Interviewer: What surface of the target does the binder cover?

Designer: A mostly helical face of a bacterial ABM domain-containing protein, with a hydrophobic middle and charged edges. The structures and binding outcomes here are all computed, not measured.

Interviewer: The target sequence is: MVTKGLYVAFEAKPGLEGAVADFLKAGLSIVNKERDTTAWFALEMGPAKFGIFDVFEKEDGRDFHLNGDLAKLLFSRADELFSSPPVVQKLDVIASKLP

The starting design, an 82-residue minibinder, is: SEIENMSREELEELLEQVKKEYKGYKLFREIMKEIFEELLEDADDEEERKELEEARKQIRKEIKEKLVALEEQIKKLEKALQ

In silico complex, binder last:
């Protein structure tokens, strides 16, 4: 049962929309190795606007994901990729349905 | 075909946009290289290592194909602006 969520929103710099989308698609191969990330979604939310929504059974799994290689590289290169700093929201899951 | 119908101002704007995209994919290539180096260092399972290497190979191929296409587009646009 998932109890914790994470939502990250960001906007790609002009001209980088395709590269950011492809970076997110490539992120799936990486996150598939994270046993404690129960579900992960890369989202297009409009022109140049993207998000990641993911859920975890426990806070430890969310902390591991936030300190993982994908998150570290994303935030360390944010100034090169995004029009503004990514917005990060830690969430409590109050209801869920998963397969 | 669309190049031949574009004004000089339109060609210059497109060239600038394609150059930004090219730089973006070069940055993407650097980031993916760093990520896979860390993932492969941390992999303990032979099956996991093989899966990561195959994913890396596929991603490298896709990035290379995109970079080649963008280089060709840049060359065509630069020639049109000469």
């Amino acid at each position: 049962m998932v109890t914790k969520g994470l939502y990250v929103a960001f906007e790609a710099k002009p001209g980088l929309e395709g590269a950011v989308a492809d970076f997110l698609k490539a992120g799936l191969s990486i996150v598939n190795k994270e046993r404690d990330t129960t579900a992960w979604f890369a989202l297009e939310m409009g022109p140049a606007k993207f998000g990641i929504f993911d859920v975890f059974e426990k806070e430890d799994g969310r902390d591991f994901h936030l300190n993982g290689d994908l998150a570290k590289l994303l935030f360390s290169r944010a100034d090169e990729l995004f029009s503004s700093p990514p917005v990060v929201q830690k969430l409590d899951v109050i209801a869920s349905k998963l397969p | 075909s669309e190049i031949e119908n574009m004004s000089r101002e339109e060609l210059e704007e497109l060239l600038e946009q394609v150059k930004k995209e090219y730089k973006g994919y070069k940055l993407f290539r650097e980031i993916m290289k760093e990520i896979f180096e860390e993932l492969l260092e941390d992999a303990d399972d032979e099956e996991e290592r093989k899966e990561l290497e195959e994913a890396r190979k596929q991603i490298r191929k896709e990035i290379k194909e995109k970079l080649v296409a963008l280089e060709e587009q840049i060359k065509k646009l630069e020639k049109a602006l000469q």

How do they meet?

Designer: Mainly through the binder's first helix, which covers the target's Phe23, Ala26, Ile30 and Leu73 and reaches Asp22, Asp69 and Arg77 around them. Its second helix meets the target's Lys33.

Interviewer: Each candidate changes the working design, the best so far. The binder's Gln17, in the first helix, has no steady target contact. Is Gln17Leu likely to strengthen binding?

Designer: No, it is predicted to be neutral, so the working design stays. Leucine only grazes the target's Gly15, probably burying too little surface to matter.

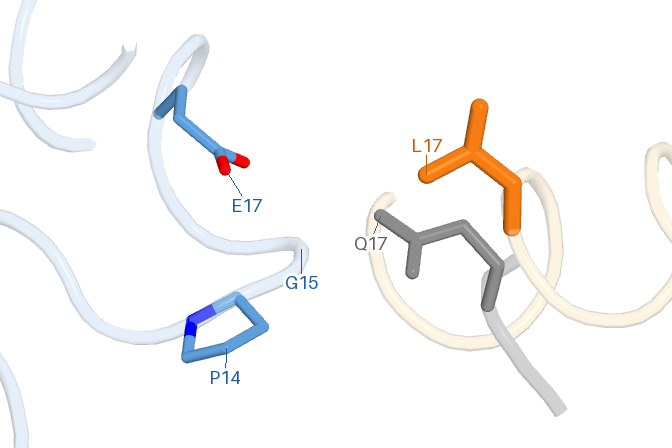
Gln17Leu near the target's Pro14, Gly15 and Glu17, with the old side chain gray, the new one orange and target residues blue. The close-ups each come from a single predicted structure, whose polar contacts are dashed; only those that persist from model to model count as bonds in the text.

Interviewer: The binder's Glu48, in the second helix, rests against the target's Lys33. Does Glu48Asp retain, exceed or fall short of the working design's binding?

Designer: It retains it in the prediction, and is not adopted. The shorter aspartate loses the contact, which suggests that it contributes little.

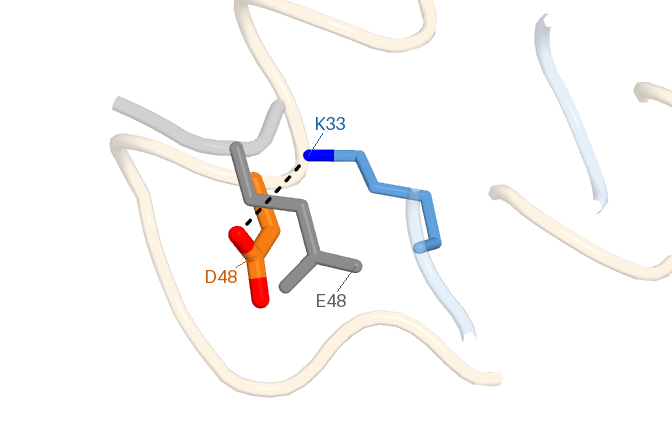
Glu48Asp with the target's Lys33.

Interviewer: The binder's Ile35 sits against the target's Phe23, Ile30 and Leu73. Does Ile35Leu leave binding unchanged?

Designer: No, predicted binding goes up, and Leu35 joins the working design. It gives up Phe23, keeps Ile30 and Leu73, and adds the target's Asp69 and Leu70, while the binder's Leu52 leaves Lys33. Leucine branches farther from the backbone, which may fit this hydrophobic patch better.

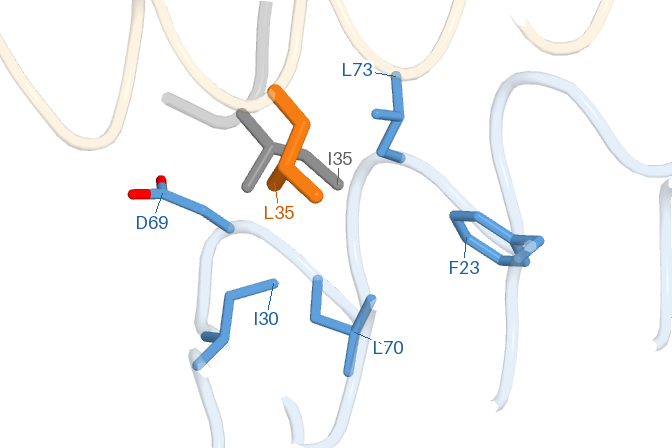
Ile35Leu among the target's Phe23, Ile30, Asp69, Leu70 and Leu73.

Interviewer: The binder's Tyr25 lies on the target's Gly18, Ala19 and Asp22, hydrogen bonding to Asp22 and the Gly18 backbone. Does binding get worse or better with Tyr25Phe?

Designer: Worse, the prediction says, so tyrosine stays. Phenylalanine covers the same residues but makes neither hydrogen bond, which points to the hydroxyl as important.

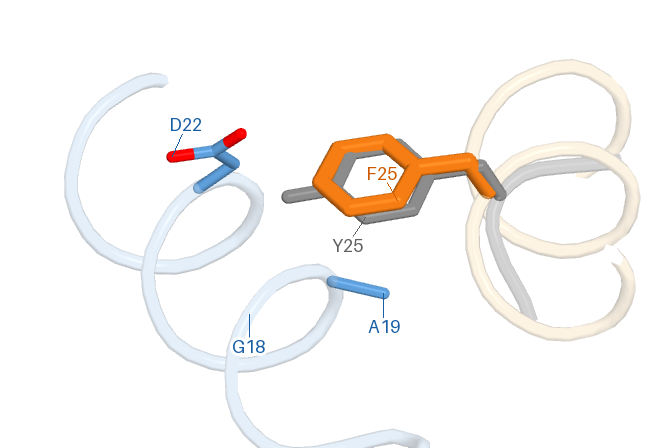
Tyr25Phe beside the target's Gly18, Ala19 and Asp22.

Interviewer: Suppose Tyr25Arg replaces that same ring and its hydrogen bonds. Does the design become a poorer binder?

Designer: Yes, a poorer one as modelled, and tyrosine again stays. Arginine touches Gly18 and forms a salt bridge with Asp22, but loses Ala19 and the backbone hydrogen bond. Charge pairing apparently cannot replace a ring with a well-placed hydroxyl.

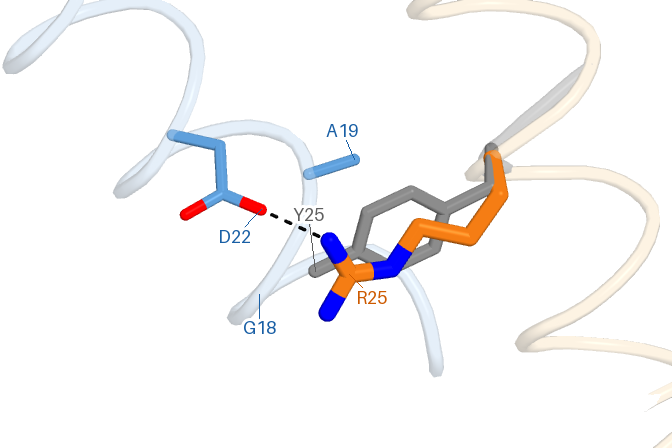
Tyr25Arg beside the target's Gly18, Ala19 and Asp22.

Interviewer: Along from Tyr25, the binder's Leu27 touches the target's Glu80, and its Ile31 touches Phe23, Leu73, Arg77 and Leu81. Is Tyr25His + Leu27Ile + Ile31Val likely to strengthen binding?

Designer: No, it probably weakens it, and the candidate is dropped. His25 keeps Ala19 and a hydrogen bond to Asp22 but loses Gly18. Ile27 only brushes Glu80 and Leu81, and Val31 loses Leu81. Losing tyrosine is a plausible cause, though the three changes cannot be separated.

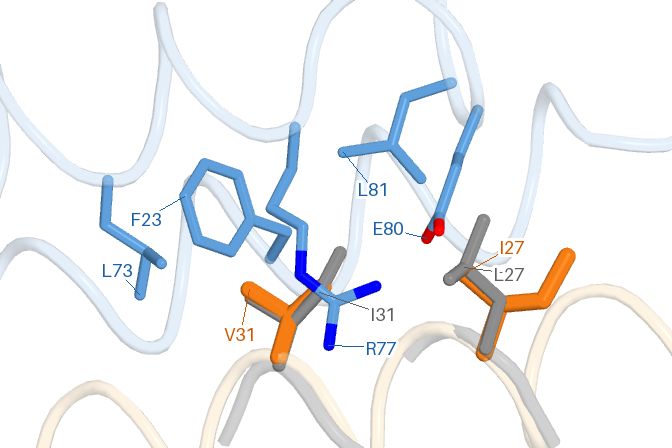
Ile31Val and Leu27Ile with the target's Phe23, Leu73, Arg77, Glu80 and Leu81.

Interviewer: The binder's Glu41, late in the first helix, has no steady target contact. How does Glu41Lys compare with the working design?

Designer: It is expected to retain the same binding, and is not adopted. Lysine finds no partner either, so the reversed charge probably goes unnoticed by the target.

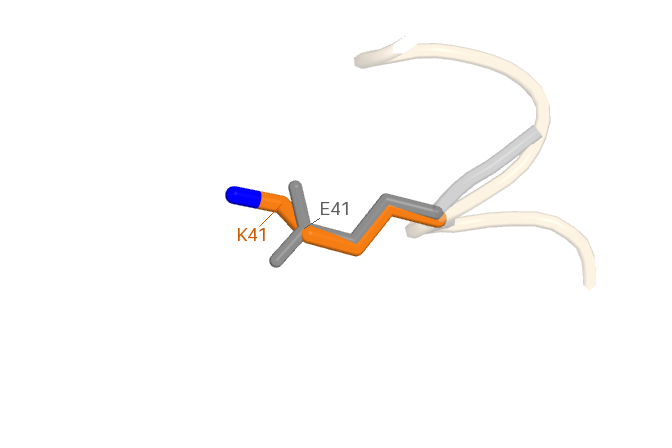
Glu41Lys, with no target residue close enough to be drawn.

Interviewer: The binder's Glu38 lies near the target's Asp69, another negative charge. Its Glu9 and, in the second helix, Ala55 have no steady contacts. Does Glu9Lys + Glu38Asn + Ala55Ile leave binding unchanged?

Designer: No, computed binding goes up, and all three are carried forward. Neutral Asn38 rests against Asp69, Ile55 reaches the target's Ser29, and Lys9 has no steady contact. Relieved repulsion and added packing could both help, but neither is isolated.

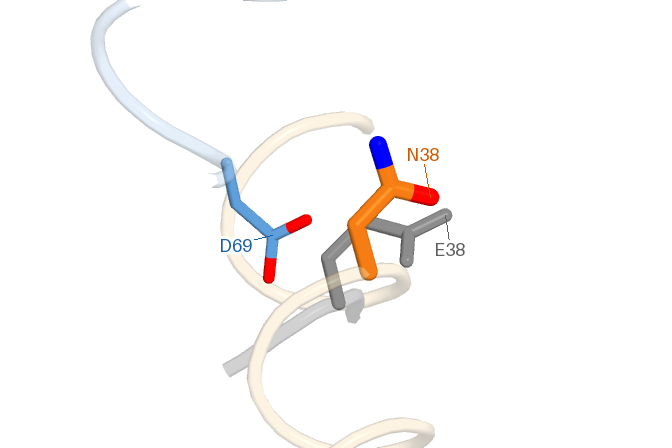
Glu38Asn next to the target's Asp69.

Interviewer: The binder's Lys20 grazes the target's Pro14, Gly15 and Leu16, its Gly24 grazes Leu16 and Ala19, and its Met32 sits on Phe23. Is Lys20Phe + Gly24Glu + Met32Leu worse or better?

Designer: Far worse in the prediction, so it is dropped. The binder has no reliable placement, leaving no contacts to explain the result. Glutamate might crowd a spot where glycine fits, but that is a guess.

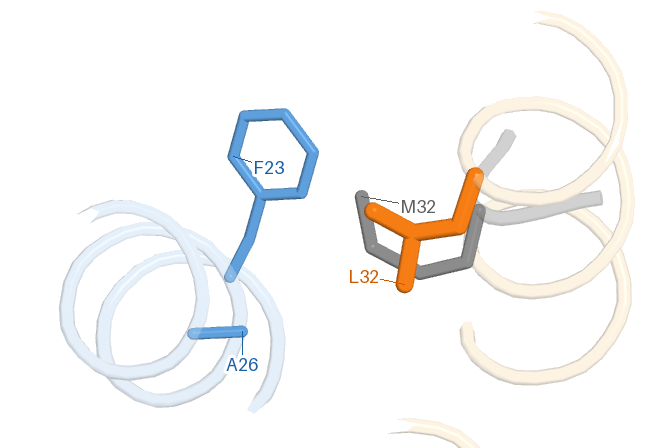
Met32Leu with the target's Phe23 and Ala26.

Interviewer: The binder's Gln17 has no steady contact, its Glu21 skims the target's Gly15, and its Leu27 touches Glu80. With Gln17Leu + Glu21Gln + Leu27Ile, would it be a poorer binder?

Designer: No, a better one as predicted, and this becomes the working design. Leu17 grazes Gly15, Gln21 settles against it, and Ile27 touches the target's Arg77, Glu80 and Leu81. The binder's Phe28 gains Ala26, although Ile31 loses Leu73 and Leu81, and Glu34 loses its salt bridge to Arg77. Gln17Leu alone looked neutral earlier, so closer packing at 21 or 27 is the likelier reason.

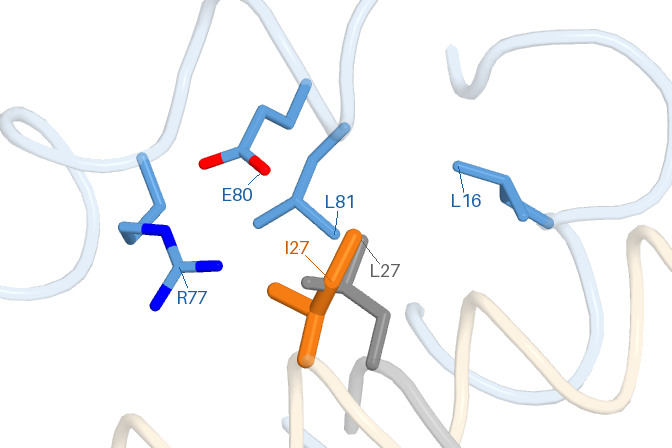
Leu27Ile with the target's Leu16, Arg77, Glu80 and Leu81.

Interviewer: The binder's Glu30 forms a salt bridge with the target's Arg77. Is Glu30His likely to strengthen binding?

Designer: No, it probably weakens it, so glutamate stays. Histidine touches Arg77 and hydrogen bonds to it, and the binder's Glu34 regains its bridge. However, Ile27 loses Arg77 and Leu35 loses the target's Ile30, so the ring may unsettle nearby packing.

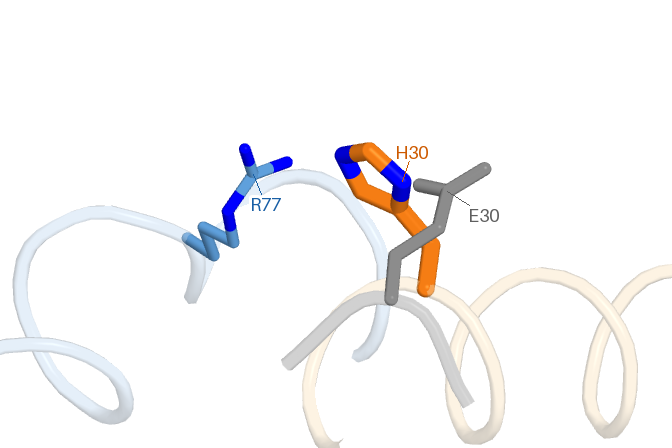
Glu30His beside the target's Arg77.

Interviewer: The binder's Leu17 grazes Gly15, its Glu30 pairs with Arg77, and its Leu35 covers the target's Ile30, Asp69, Leu70 and Leu73. Does Leu17Ile + Glu30Asp + Leu35Ala retain, exceed or fall short of the working design's binding?

Designer: It is predicted to fall short, and is dropped. Ile17 loses contact, Asp30 hardly reaches Arg77, and Ala35 only skims Leu70 and Leu73. The binder's Ile31 and Met32 gain contacts, but alanine may leave the hydrophobic patch underfilled.

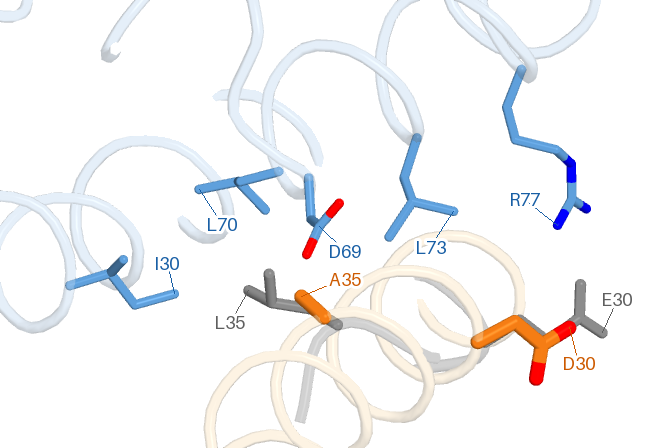
Leu35Ala and Glu30Asp with the target's Ile30, Asp69, Leu70, Leu73 and Arg77.

Interviewer: Does Glu30Asp alone, shortening the side chain that pairs with Arg77, leave binding unchanged?

Designer: Yes, essentially unchanged as modelled, and Glu30 stays. Aspartate only brushes Arg77, so the salt bridge seems dispensable, and its loss alone would not explain the histidine result. This also shifts suspicion in the previous candidate toward Leu35Ala, though Leu17Ile is not excluded.

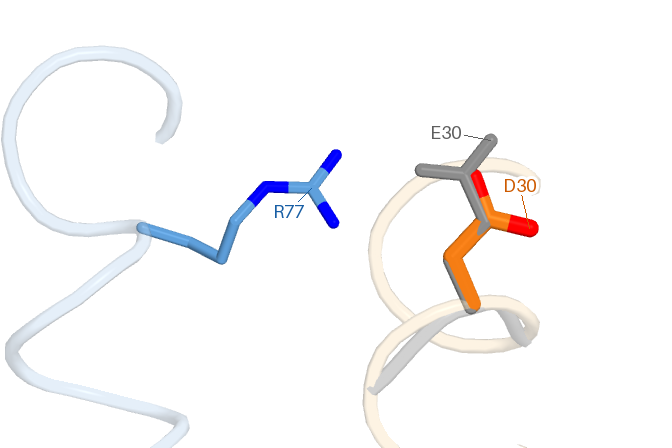
Glu30Asp beside the target's Arg77.

Interviewer: The binder's Glu48 now only grazes the target's Lys33. Does binding get worse or better with Glu48Asn?

Designer: Most likely neither, by the prediction, so it is not adopted. Asparagine hydrogen bonds to Lys33, but a bond at the rim may gain little over bonding to water.

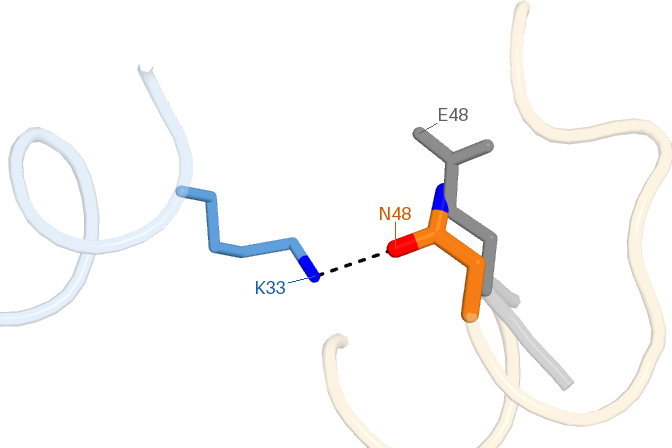
Glu48Asn with the target's Lys33.

Interviewer: The binder's Ile27 touches the target's Arg77, Glu80 and Leu81, its Phe36 touches Ile30, and its Leu52 is back against Lys33. Suppose Ile27Arg + Phe36Tyr + Leu52Ala is present. Is it a poorer binder?

Designer: Yes, far poorer in the prediction, and it is dropped. Arg27 pairs with Glu80 but sits near the like-charged Arg77, while Tyr36 and Ala52 have no steady contacts. The binder shifts, and its Tyr25 loses packing on Asp22. Repulsion and lost hydrophobic contact may both contribute.

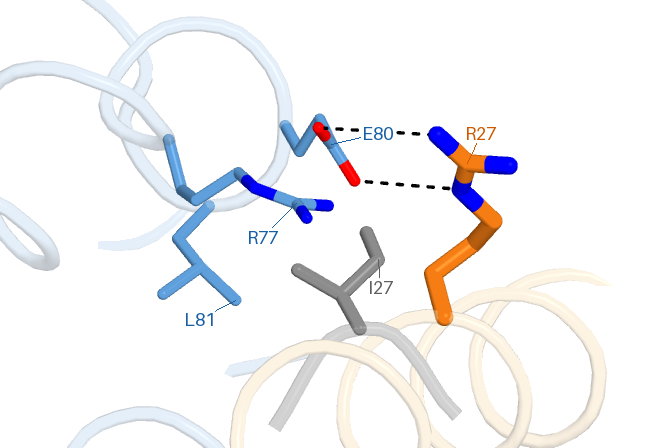
Ile27Arg with the target's Arg77, Glu80 and Leu81.

Interviewer: The binder's Glu30 pairs with the target's Arg77, its Ile31 touches Phe23 and Arg77, and its Glu34 touches Leu73. Is Glu30Trp + Ile31Thr + Glu34Asn likely to strengthen binding?

Designer: No, it is predicted to weaken it greatly, so the working design stands. Trp30 lies on Leu73 and Arg77, Thr31 keeps only Phe23, Asn34 keeps Leu73, and the binder's Asn38 gains a hydrogen bond to Asp69. A polar threonine in the hydrophobic middle could be costly, as could removing both acids near Arg77, but no single cause is isolated.

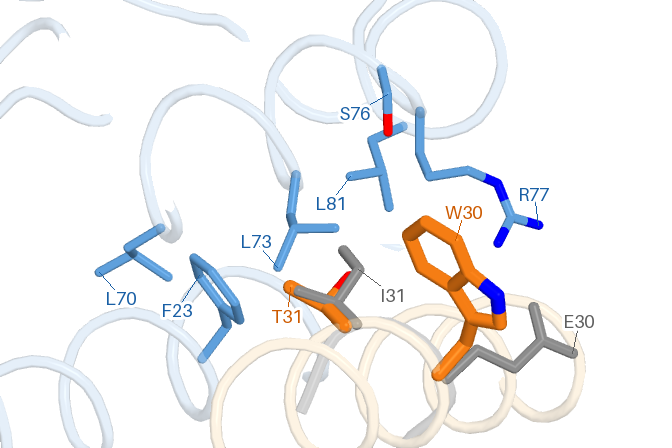
Ile31Thr and Glu30Trp with the target's Phe23, Leu70, Leu73, Ser76, Arg77 and Leu81.

Interviewer: Which design is best overall?

Designer: The one carrying Glu9Lys + Gln17Leu + Glu21Gln + Leu27Ile + Ile35Leu + Glu38Asn + Ala55Ile. It is predicted to bind far better than the start, with a confidently modelled interface, although Ile55's contact with Ser29 does not persist.

Its sequence is: SEIENMSRKELEELLELVKKQYKGYKIFREIMKELFENLLEDADDEEERKELEEIRKQIRKEIKEKLVALEEQIKKLEKALQ

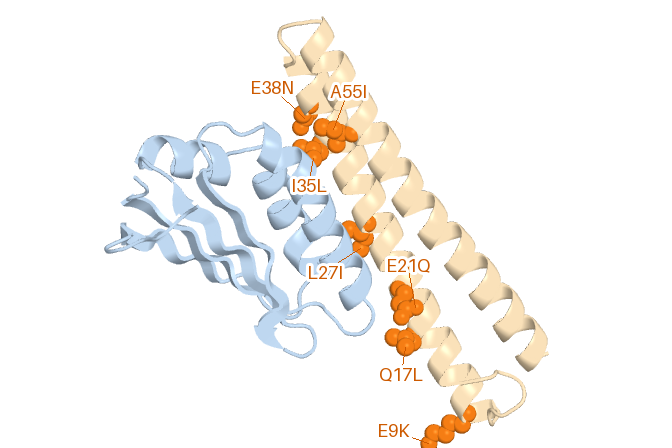
The final complex, with the target pale blue, the binder pale orange and side chains that differ from the start as orange spheres.

Interviewer: What does this target want from a binder?

Designer: The predictions favor hydrophobic side chains at binder positions 28, 31, 32, 35 and 36, covering the target's Phe23, Ala26, Ile30, Leu70 and Leu73, with leucine preferred to isoleucine at 35. They favor tyrosine at 25, bonding to Asp22 and the Gly18 backbone. On evidence from combined changes, they also favor isoleucine at 27, glutamine at 21 and neutral asparagine at 38, facing Asp69. Position 30 accepts either acid, and the changes tried at 41 and 48 matter little.

They argue against replacing Tyr25 or putting histidine at 30. Less certainly, they discourage small or polar residues at 31 and 35, a positive charge at 27 beside Arg77, and added bulk at 20 and 24.